# An antibody Fv against a DA1-like domain

The target is a DA1-like domain-containing protein from Lentzea waywayandensis. The site is largely helical, with an exposed loop running into one of the helices, and it mixes charged side chains with small hydrophobic patches.

Target sequence: MTHSWQHSTTVAGIDVVRGLTRARFGATVAHEIGHAWLIQRGALVTDPVLVEGTCEVFASAWLKRQPGSYPGALREAMWTNPDQVYGEGYRRVREAVVRKGIHPVLHSLCTSGTLP

Starting heavy and light variable domains: VH: DVQLQESGPSLVKPSQTLSLTCSVTGDSVTNRVWSWIRKFPGNRLEYMGFVMRFGRAYYNPSLKSRISITRDTSKNQYYLDLNSVTTEDTATYYCANAGLSYWGQGTLVTVSA VL: DIVLTQSPATLSVTPGNSVSLSCRASQSVDIYLHWYQQKSHESPRLLIKYGSTLESGIPSRFSGSGSGTDFTLSINSVETEDFGMYFCQQTDRFPYTFGGGTKLEIK

Predicted complex (target, then binder):
């Protein structure tokens, strides 16, 4: 319970939880900014997997800019997420971004509702 | 271990709202995407829709004006509301995760006058 | 909506023999096709995901193949516990849709 071991461990554990919360919260906000962006552009995409996947790409891009190793761990968890909406959506959209670039992908989602 | 349990009425009159509850144990309702599926007499399955971790929902267009899927994080439950039912809504209703790897036991709902 | 057509509607088999069940999609669903088993009075059970990936805990006598529009579920050496309904489901495009099912029954 002293400032040395238990206090340091508790403080470090609290700091890790706060860092986890900040990164998760920021990723969630970035995801919702993705929804707002699609709405503001009048995007034609309506397929939930593509919509949510695009929003996950927004979250991933935000996490990529964050310091420390934890945001990278979150991005890896997003890539390997077995969920058929969040995980599969992220993989489909991200793979398209890798092949075509972000601007062509977003343009296609907005104008055609599909991935290029 | 994730477990899902449907509950609600087994008989609903035409034009009423069918309301079902799915109780989730072994995980938080906020940690996954949760869905409702129904199976009609004659073995036809329909994916009704799902609710995302923070409450956004997506519905089968065939049901969009009649369906609502919501959740209550304090009770660790999510819900199906289907308005204006007819006898064609008679089915076994299942709750499941979106990837359909965890299923409830199913509850038969009959719509009859 | 993407229509999934399963054939045959009913398949009678003697235990010990092998069978193949077909699912054909009205348009390509890439690899996004999954197989389920449902026995009487039970909930559906996921067997195969993404065309060919065996779900954890499913016996290795089950296998899946195919992509695009034509998919096959194979059961090597059918056991008595395997009788029941089999459904395919696509998740390439919402709304997700199911096939009409194949009933596997004892010959």
């Amino acid at each position: 319970m002293t400032h040395s071991w238990q206090h340091s461990t508790t403080v470090a554990g609290i700091d890790v939880v706060r860092g986890l919360t900040r990164a998760r919260f920021g990723a969630t906000v970035a995801h919702e900014i993705g929804h707002a962006w699609l709405i503001q552009r009048g995007a034609l995409v309506t397929d939930p997997v593509l919509v949510e996947g695009t929003c996950e790409v927004f979250a991933s891009a935000w996490l990529k800019r964050q310091p420390g190793s934890y945001p990278g761990a979150l991005r890896e968890a997003m890539w390997t997420n077995p969920d058929q909406v969040y995980g599969e959506g992220y993989r489909r959209v991200r793979e398209a971004v890798v092949r075509k670039g972000i601007h062509p992908v977003l343009h296609s989602l907005c104008t055609s509702g599909t991935l290029p | 271990d994730v477990q899902l349990q449907e509950s609600g009425p087994s008989l609903v009159k035409p034009s009423q709202t069918l309301s079902l509850t799915c109780s989730v144990t072994g995980d938080s309702v906020t940690n996954r995407v949760w869905s409702w599926i129904r199976k009609f007499p004659g073995n036809r399955l329909e994916y009704m829709g799902f609710v995302m971790r923070f409450g956004r929902a997506y519905y089968n267009p065939s049901l969009k004006s009649r369906i609502s899927i919501t959740r209550d994080t304090s009770k660790n439950q999510y819900y199906l509301d289907l308005n204006s039912v007819t006898t064609e809504d008679t089915a076994t209703y299942y709750c499941a995760n979106a990837g359909l790897s965890y299923w409830g036991q199913g509850t038969l709902v009959t719509v009859s006058a | 909506d993407i229509v999934l057509t399963q054939s045959p509607a009913t398949l009678s088999v003697t235990p010990g023999n092998s069978v193949s069940l077909s699912c054909r999609a009205s348009q390509s669903v890439d690899i996004y096709l999954h197989w389920y088993q449902q026995k009487s009075h039970e909930s559906p059970r996921l067997l195969i995901k993404y065309g060919s990936t065996l779900e954890s805990g499913i016996p290795s006598r089950f296998s899946g193949s195919g992509s695009g529009t034509d998919f096959t579920l194979s059961i090597n050496s059918v056991e008595t516990e395997d009788f029941g309904m089999y459904f395919c489901q696509q998740t390439d495009r919402f709304p997700y849709t199911f096939g009409g099912g194949t009933k596997l029954e004892i010959k």

Numbering runs sequentially along each chain rather than following an antibody scheme. All structures and binding effects here are computed predictions, not laboratory measurements.

## Heavy CDR2 and the tip of light CDR3

The first trial evaluates heavy R53H/R56Y, and the result is predicted to bind far more loosely than the starting design, which stays. Heavy Arg53 lies against target Tyr86 and hydrogen-bonds to it through the backbone, while heavy Arg56 forms a salt bridge with target Glu32 and a hydrogen bond with His35. The variant cannot be placed reliably. Losing positive charge beside a glutamate is a plausible cause, but the substitutions are not tested separately.

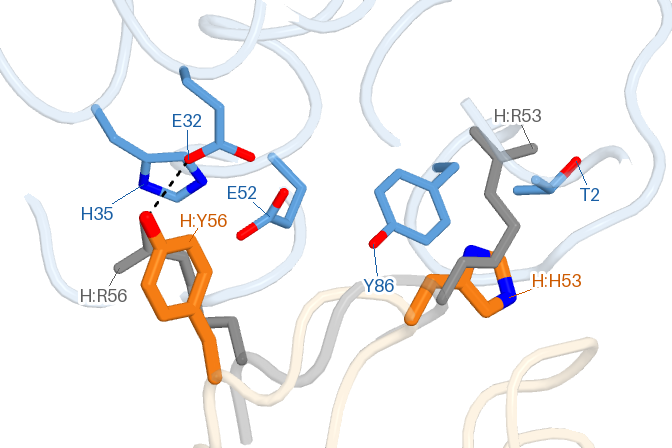
Heavy R53H/R56Y near target Glu32, His35 and Tyr86, with old side chains gray, new ones orange and target residues blue. Throughout, dashed lines are the polar contacts of just the one model drawn; the discussion ignores those that don't recur across predictions.

When light F94W is introduced, predicted binding improves, and this becomes the best design so far. The phenylalanine rests on target Pro48. Tryptophan keeps that contact, extends to Asp47 and gains a backbone hydrogen bond there. Aromatic rings stack well on proline, and the larger ring probably covers this patch better.

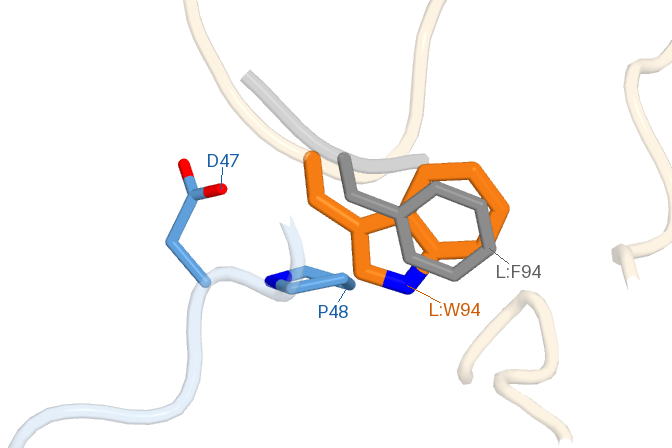
Light F94W with target Asp47 and Pro48.

## Around the target's Pro82–Val85 loop

The heavy V33R variant, set against the best design so far, is a weaker binder in the model and is dropped. Valine touches target Tyr86, whereas arginine reaches Val85 and forms a salt bridge with Asp83. However, the backbone hydrogen bonds from light Thr91 to target Arg92 and from light Trp94 to target Asp47 disappear, which may outweigh the new charge pair.

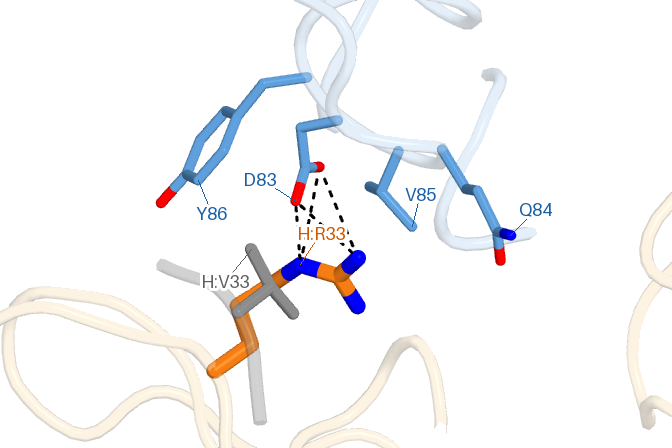
Heavy V33R with target Asp83, Val85 and Tyr86.

For light T91S, the computed effect is unfavorable, so threonine stays. Serine keeps the backbone bond to target Arg92, and both it and light His34 gain hydrogen bonds to target Gln84. Light Trp94 again loses its bond to Asp47, suggesting a local gain paid for elsewhere.

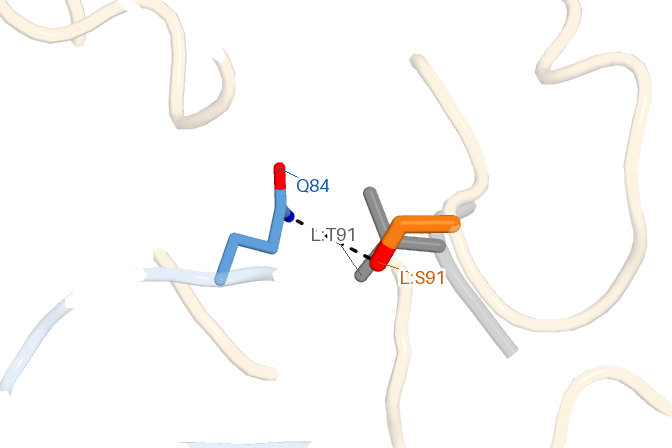
Light T91S with target Gln84.

Next comes heavy A98G, which hurts predicted binding badly and is discarded. The alanine only grazes target Val85, yet the glycine variant yields no trustworthy complex. So slight a contact does not explain this, though glycine may loosen heavy CDR3.

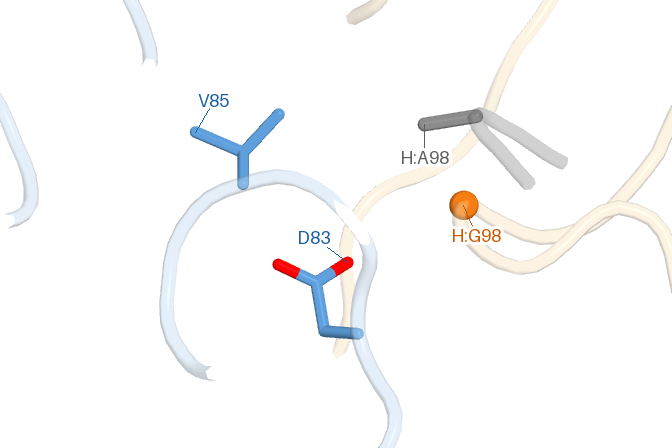
Heavy A98G with target Asp83 and Val85.

With heavy V33I/R56H, we get a far looser predicted binder, also discarded. Heavy Val33 contacts target Tyr86, and heavy Arg56 now bridges both target Glu32 and Glu52 while bonding to His35. The variant's placement is too uncertain to read. Histidine is shorter than arginine and mostly neutral, so it probably cannot serve those glutamates, although the isoleucine may share the blame.

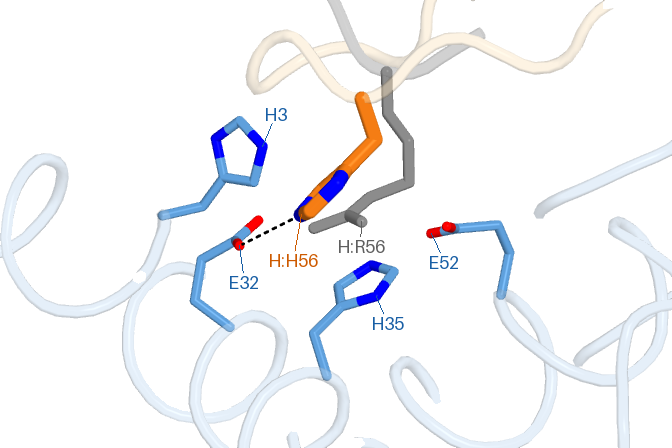
Heavy R56H with target Glu32, His35 and Glu52.

## Along light CDR3

When light R93N goes in, modelled binding declines, and arginine is retained. Either residue merely brushes target Asp47. Light Tyr50 gains contact with target Glu88, but light Trp94 loses its bond to Asp47. Arginine may help by steadying the loop or supplying positive charge near the aspartate.

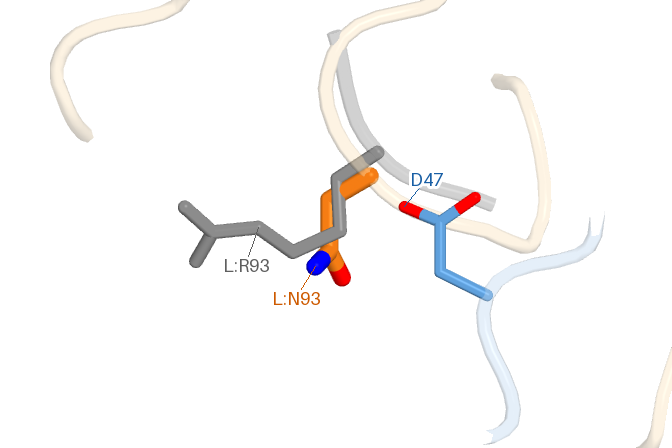
Light R93N with target Asp47.

The light D92Q/Y96F variant is a stronger predicted binder and becomes the best design so far. Gln92 gives up the aspartate's salt bridge to target Arg92 but keeps the backbone bond. Phe96 sits against target Val49 as tyrosine did, and heavy Val33 gains contact with target Asp83. Shedding a hydroxyl beside a hydrophobic valine could help, but neither substitution can be credited alone.

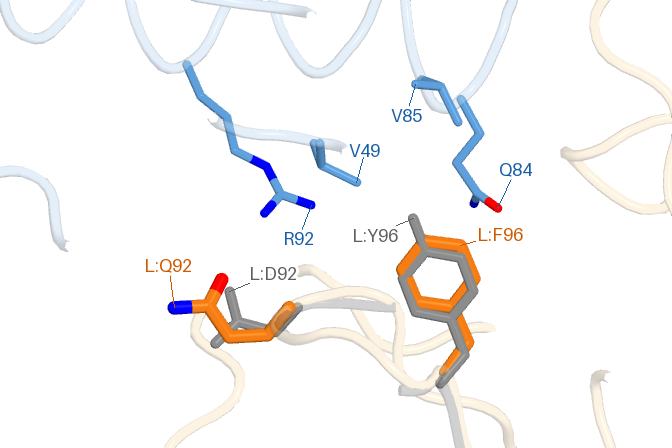
Light D92Q/Y96F with target Val49, Val85 and Arg92.

On this background, light T91S is again computed to be unfavorable and is left out. Like threonine, serine touches target Gln84 and keeps the backbone bond to Arg92. Light Tyr50, Gln89 and Gln92 gain hydrogen bonds to target Arg91, Gln84 and Arg92, respectively. Meanwhile heavy Met52 leaves target Val85 and heavy Arg53 loses its backbone bond to Tyr86, so the light chain seems to gain at the heavy chain's expense.

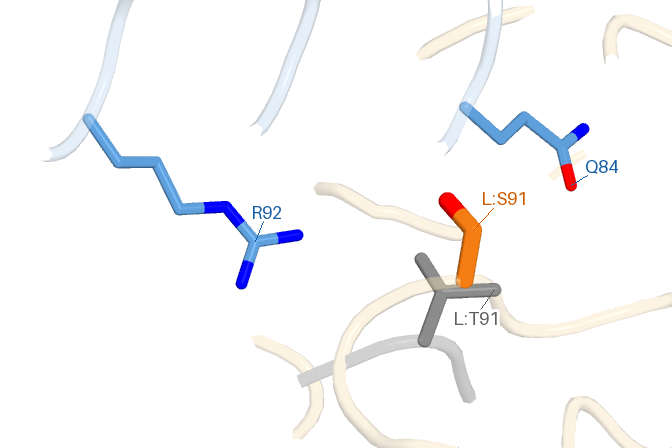
Light T91S with target Gln84 and Arg92.

## The pocket between heavy and light

Now take heavy V33I/G99Q, which hurts predicted binding and is not kept. Where glycine only skims target Gln84, glutamine presses against it and hydrogen-bonds to Asp83. Isoleucine keeps valine's contact with Tyr86 but loses Asp83, and heavy Arg53 loses its backbone bond to Tyr86. The added bulk may displace the target loop.

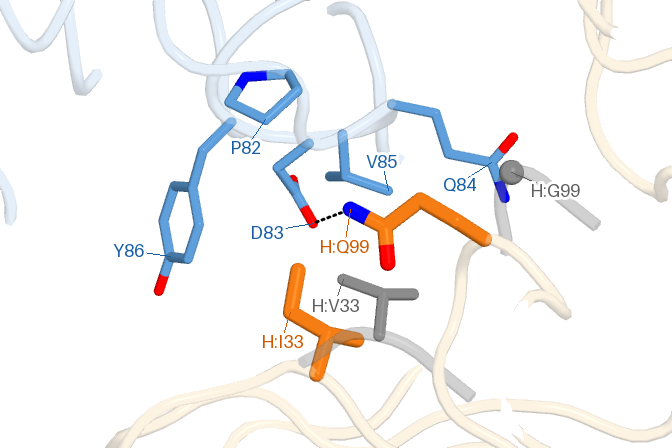
Heavy V33I/G99Q with target Asp83, Gln84 and Tyr86.

Heavy G99S alone gives a tighter predicted binder and is carried forward. Serine turns glycine's marginal contact with target Gln84 into a close one and hydrogen-bonds to its backbone. A small polar side chain apparently fits here without disturbing its neighbors.

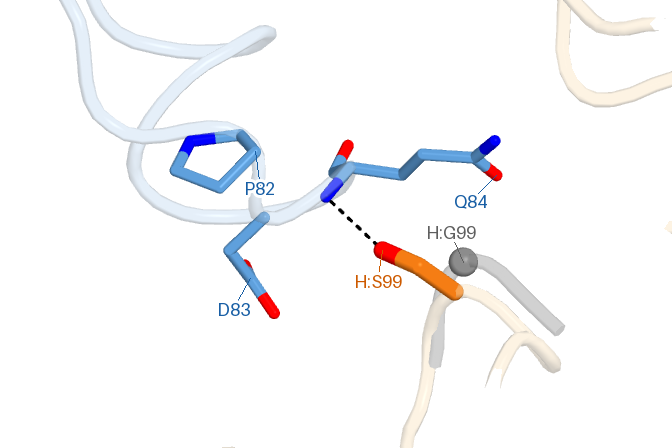
Heavy G99S with target Pro82, Asp83 and Gln84.

When heavy V33R/A98G is introduced, predicted binding improves, giving a new best design so far. Arg33 keeps valine's contacts with target Asp83 and Tyr86, adds Val85 and forms a salt bridge with Asp83. Gly98, like the alanine, makes only glancing contact. Heavy Arg53 gains a hydrogen bond to Tyr86 and light Phe96 reaches Val85, although heavy Ser99 lets go of Gln84.

Each substitution scored poorly alone on an earlier design. Glycine may make room for arginine, but the intervening changes could matter just as much.

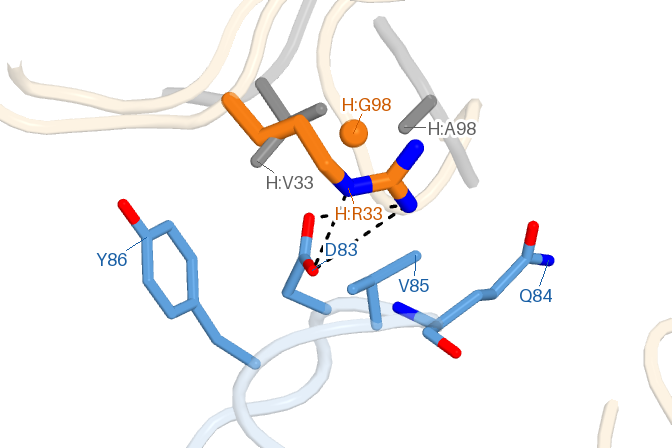
Heavy V33R/A98G with target Asp83, Gln84, Val85 and Tyr86.

The light T91S variant, set against this design, is a stronger predicted binder and is adopted. Serine stays against target Gln84 and trades the backbone bond to Arg92 for a hydrogen bond to Glu88. Heavy Gly98 now bonds backbone to backbone with Gln84, light His34 touches that same residue, and light Tyr50 bonds to the backbone of target Pro82. The smaller side chain probably lets the loop settle in, but only with these surroundings.

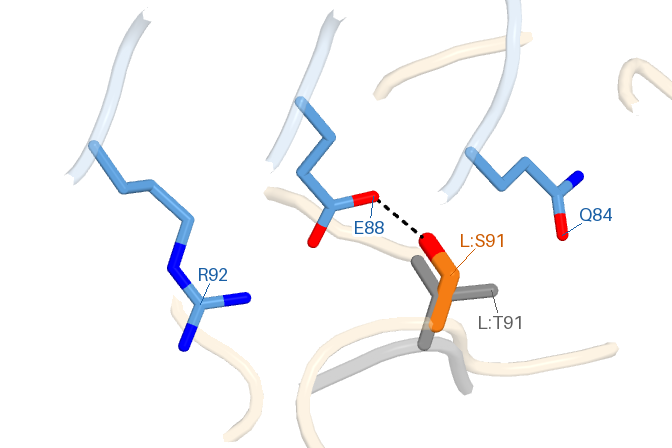
Light T91S with target Gln84, Glu88 and Arg92.

## The flanking aromatics and central contacts

For heavy Y58D with light Y50M, the computed effect is about neutral, and both tyrosines stay. Heavy Asp58 keeps contact with target Pro48 but loses the tyrosine's packing and hydrogen bond with Glu52. Light Met50 loses the bonds to target Pro82 and Arg91 and scarcely reaches Glu88. New contacts may compensate, including heavy Phe54 with target Glu32, light His34 with Glu88 and light Phe96 with Gln84.

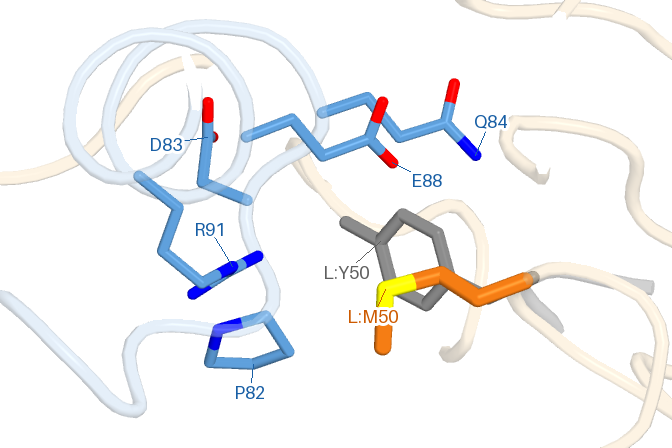
Light Y50M with target Pro82, Glu88 and Arg91.

Consider next heavy R33N with light Q92E, which lowers predicted affinity and is set aside. Asparagine hydrogen-bonds to target Asp83 and still touches Tyr86, but loses the salt bridge and the Val85 contact. Light Glu92 restores a salt bridge to target Arg92. Heavy Arg53 picks up target His31 while losing its backbone bond to Tyr86, and heavy Met52 leaves Val85. The peripheral gains apparently fail to offset a looser center.

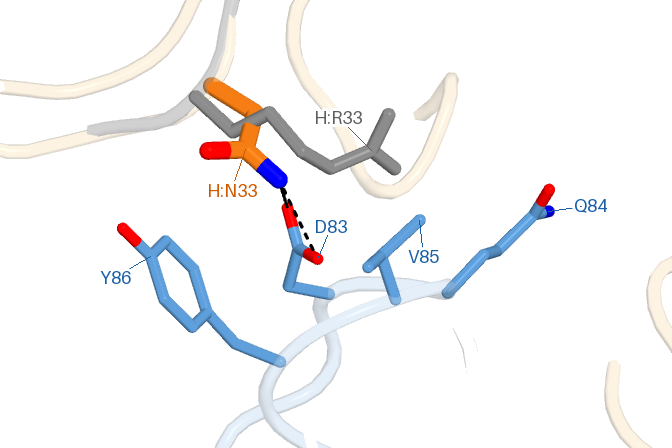
Heavy R33N with target Asp83, Val85 and Tyr86.

Heavy M52S with light W94F produces a looser predicted binder and is not retained. Methionine spans target Glu52, Val85 and Tyr86, whereas serine reaches only Tyr86, from which heavy Arg53 also withdraws. Light Phe94 keeps both the Pro48 contact and the Asp47 backbone bond, so that bond does not require tryptophan. The contacts point toward the lost methionine, though phenylalanine also fared worse than tryptophan earlier.

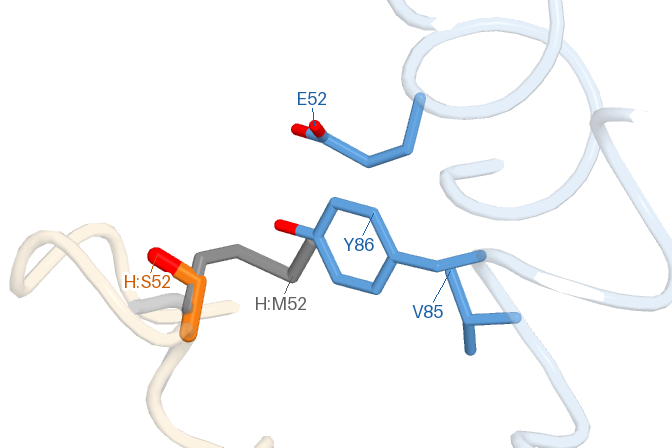
Heavy M52S with target Glu52, Val85 and Tyr86.

## What this target wants

The best design overall carries heavy V33R/A98G/G99S and light T91S/D92Q/F94W/Y96F. It is predicted to bind far better than the start, with a confidently modelled interface.

Final sequences: VH: DVQLQESGPSLVKPSQTLSLTCSVTGDSVTNRRWSWIRKFPGNRLEYMGFVMRFGRAYYNPSLKSRISITRDTSKNQYYLDLNSVTTEDTATYYCANGSLSYWGQGTLVTVSA VL: DIVLTQSPATLSVTPGNSVSLSCRASQSVDIYLHWYQQKSHESPRLLIKYGSTLESGIPSRFSGSGSGTDFTLSINSVETEDFGMYFCQQSQRWPFTFGGGTKLEIK

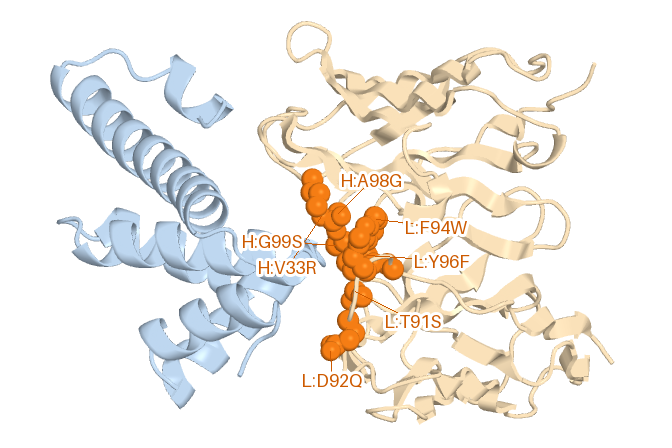
The whole final complex, with the target pale blue, the binder pale orange and side chains that differ from the start as orange spheres.

The predictions favor a close fit around target Asp83 to Tyr86. Small residues at heavy 98, heavy 99 and light 91 accommodate Gln84, which hydrogen-bonds to light Tyr36 and Gln89. Heavy Arg33 pairs with Asp83, heavy Met52 supplies a long hydrophobic side chain over Val85 and Tyr86, and heavy Arg53 holds Tyr86. Arg33, Gly98 and light Ser91 are favored only in context, so they should not be transplanted singly.

On the flanks, the models favor arginine at heavy 56 for target Glu32 and His35, tryptophan at light 94 over Pro48 with Arg93 beside it, and phenylalanine at light 96 against Val49 and Val85. A neutral glutamine suffices at light 92, and the tyrosines at heavy 58 and light 50 appear replaceable as a pair. The predictions argue against shortening heavy 52, removing the charge at heavy 56, or adding polar contacts at the cost of the backbone bonds to target Tyr86 and Asp47.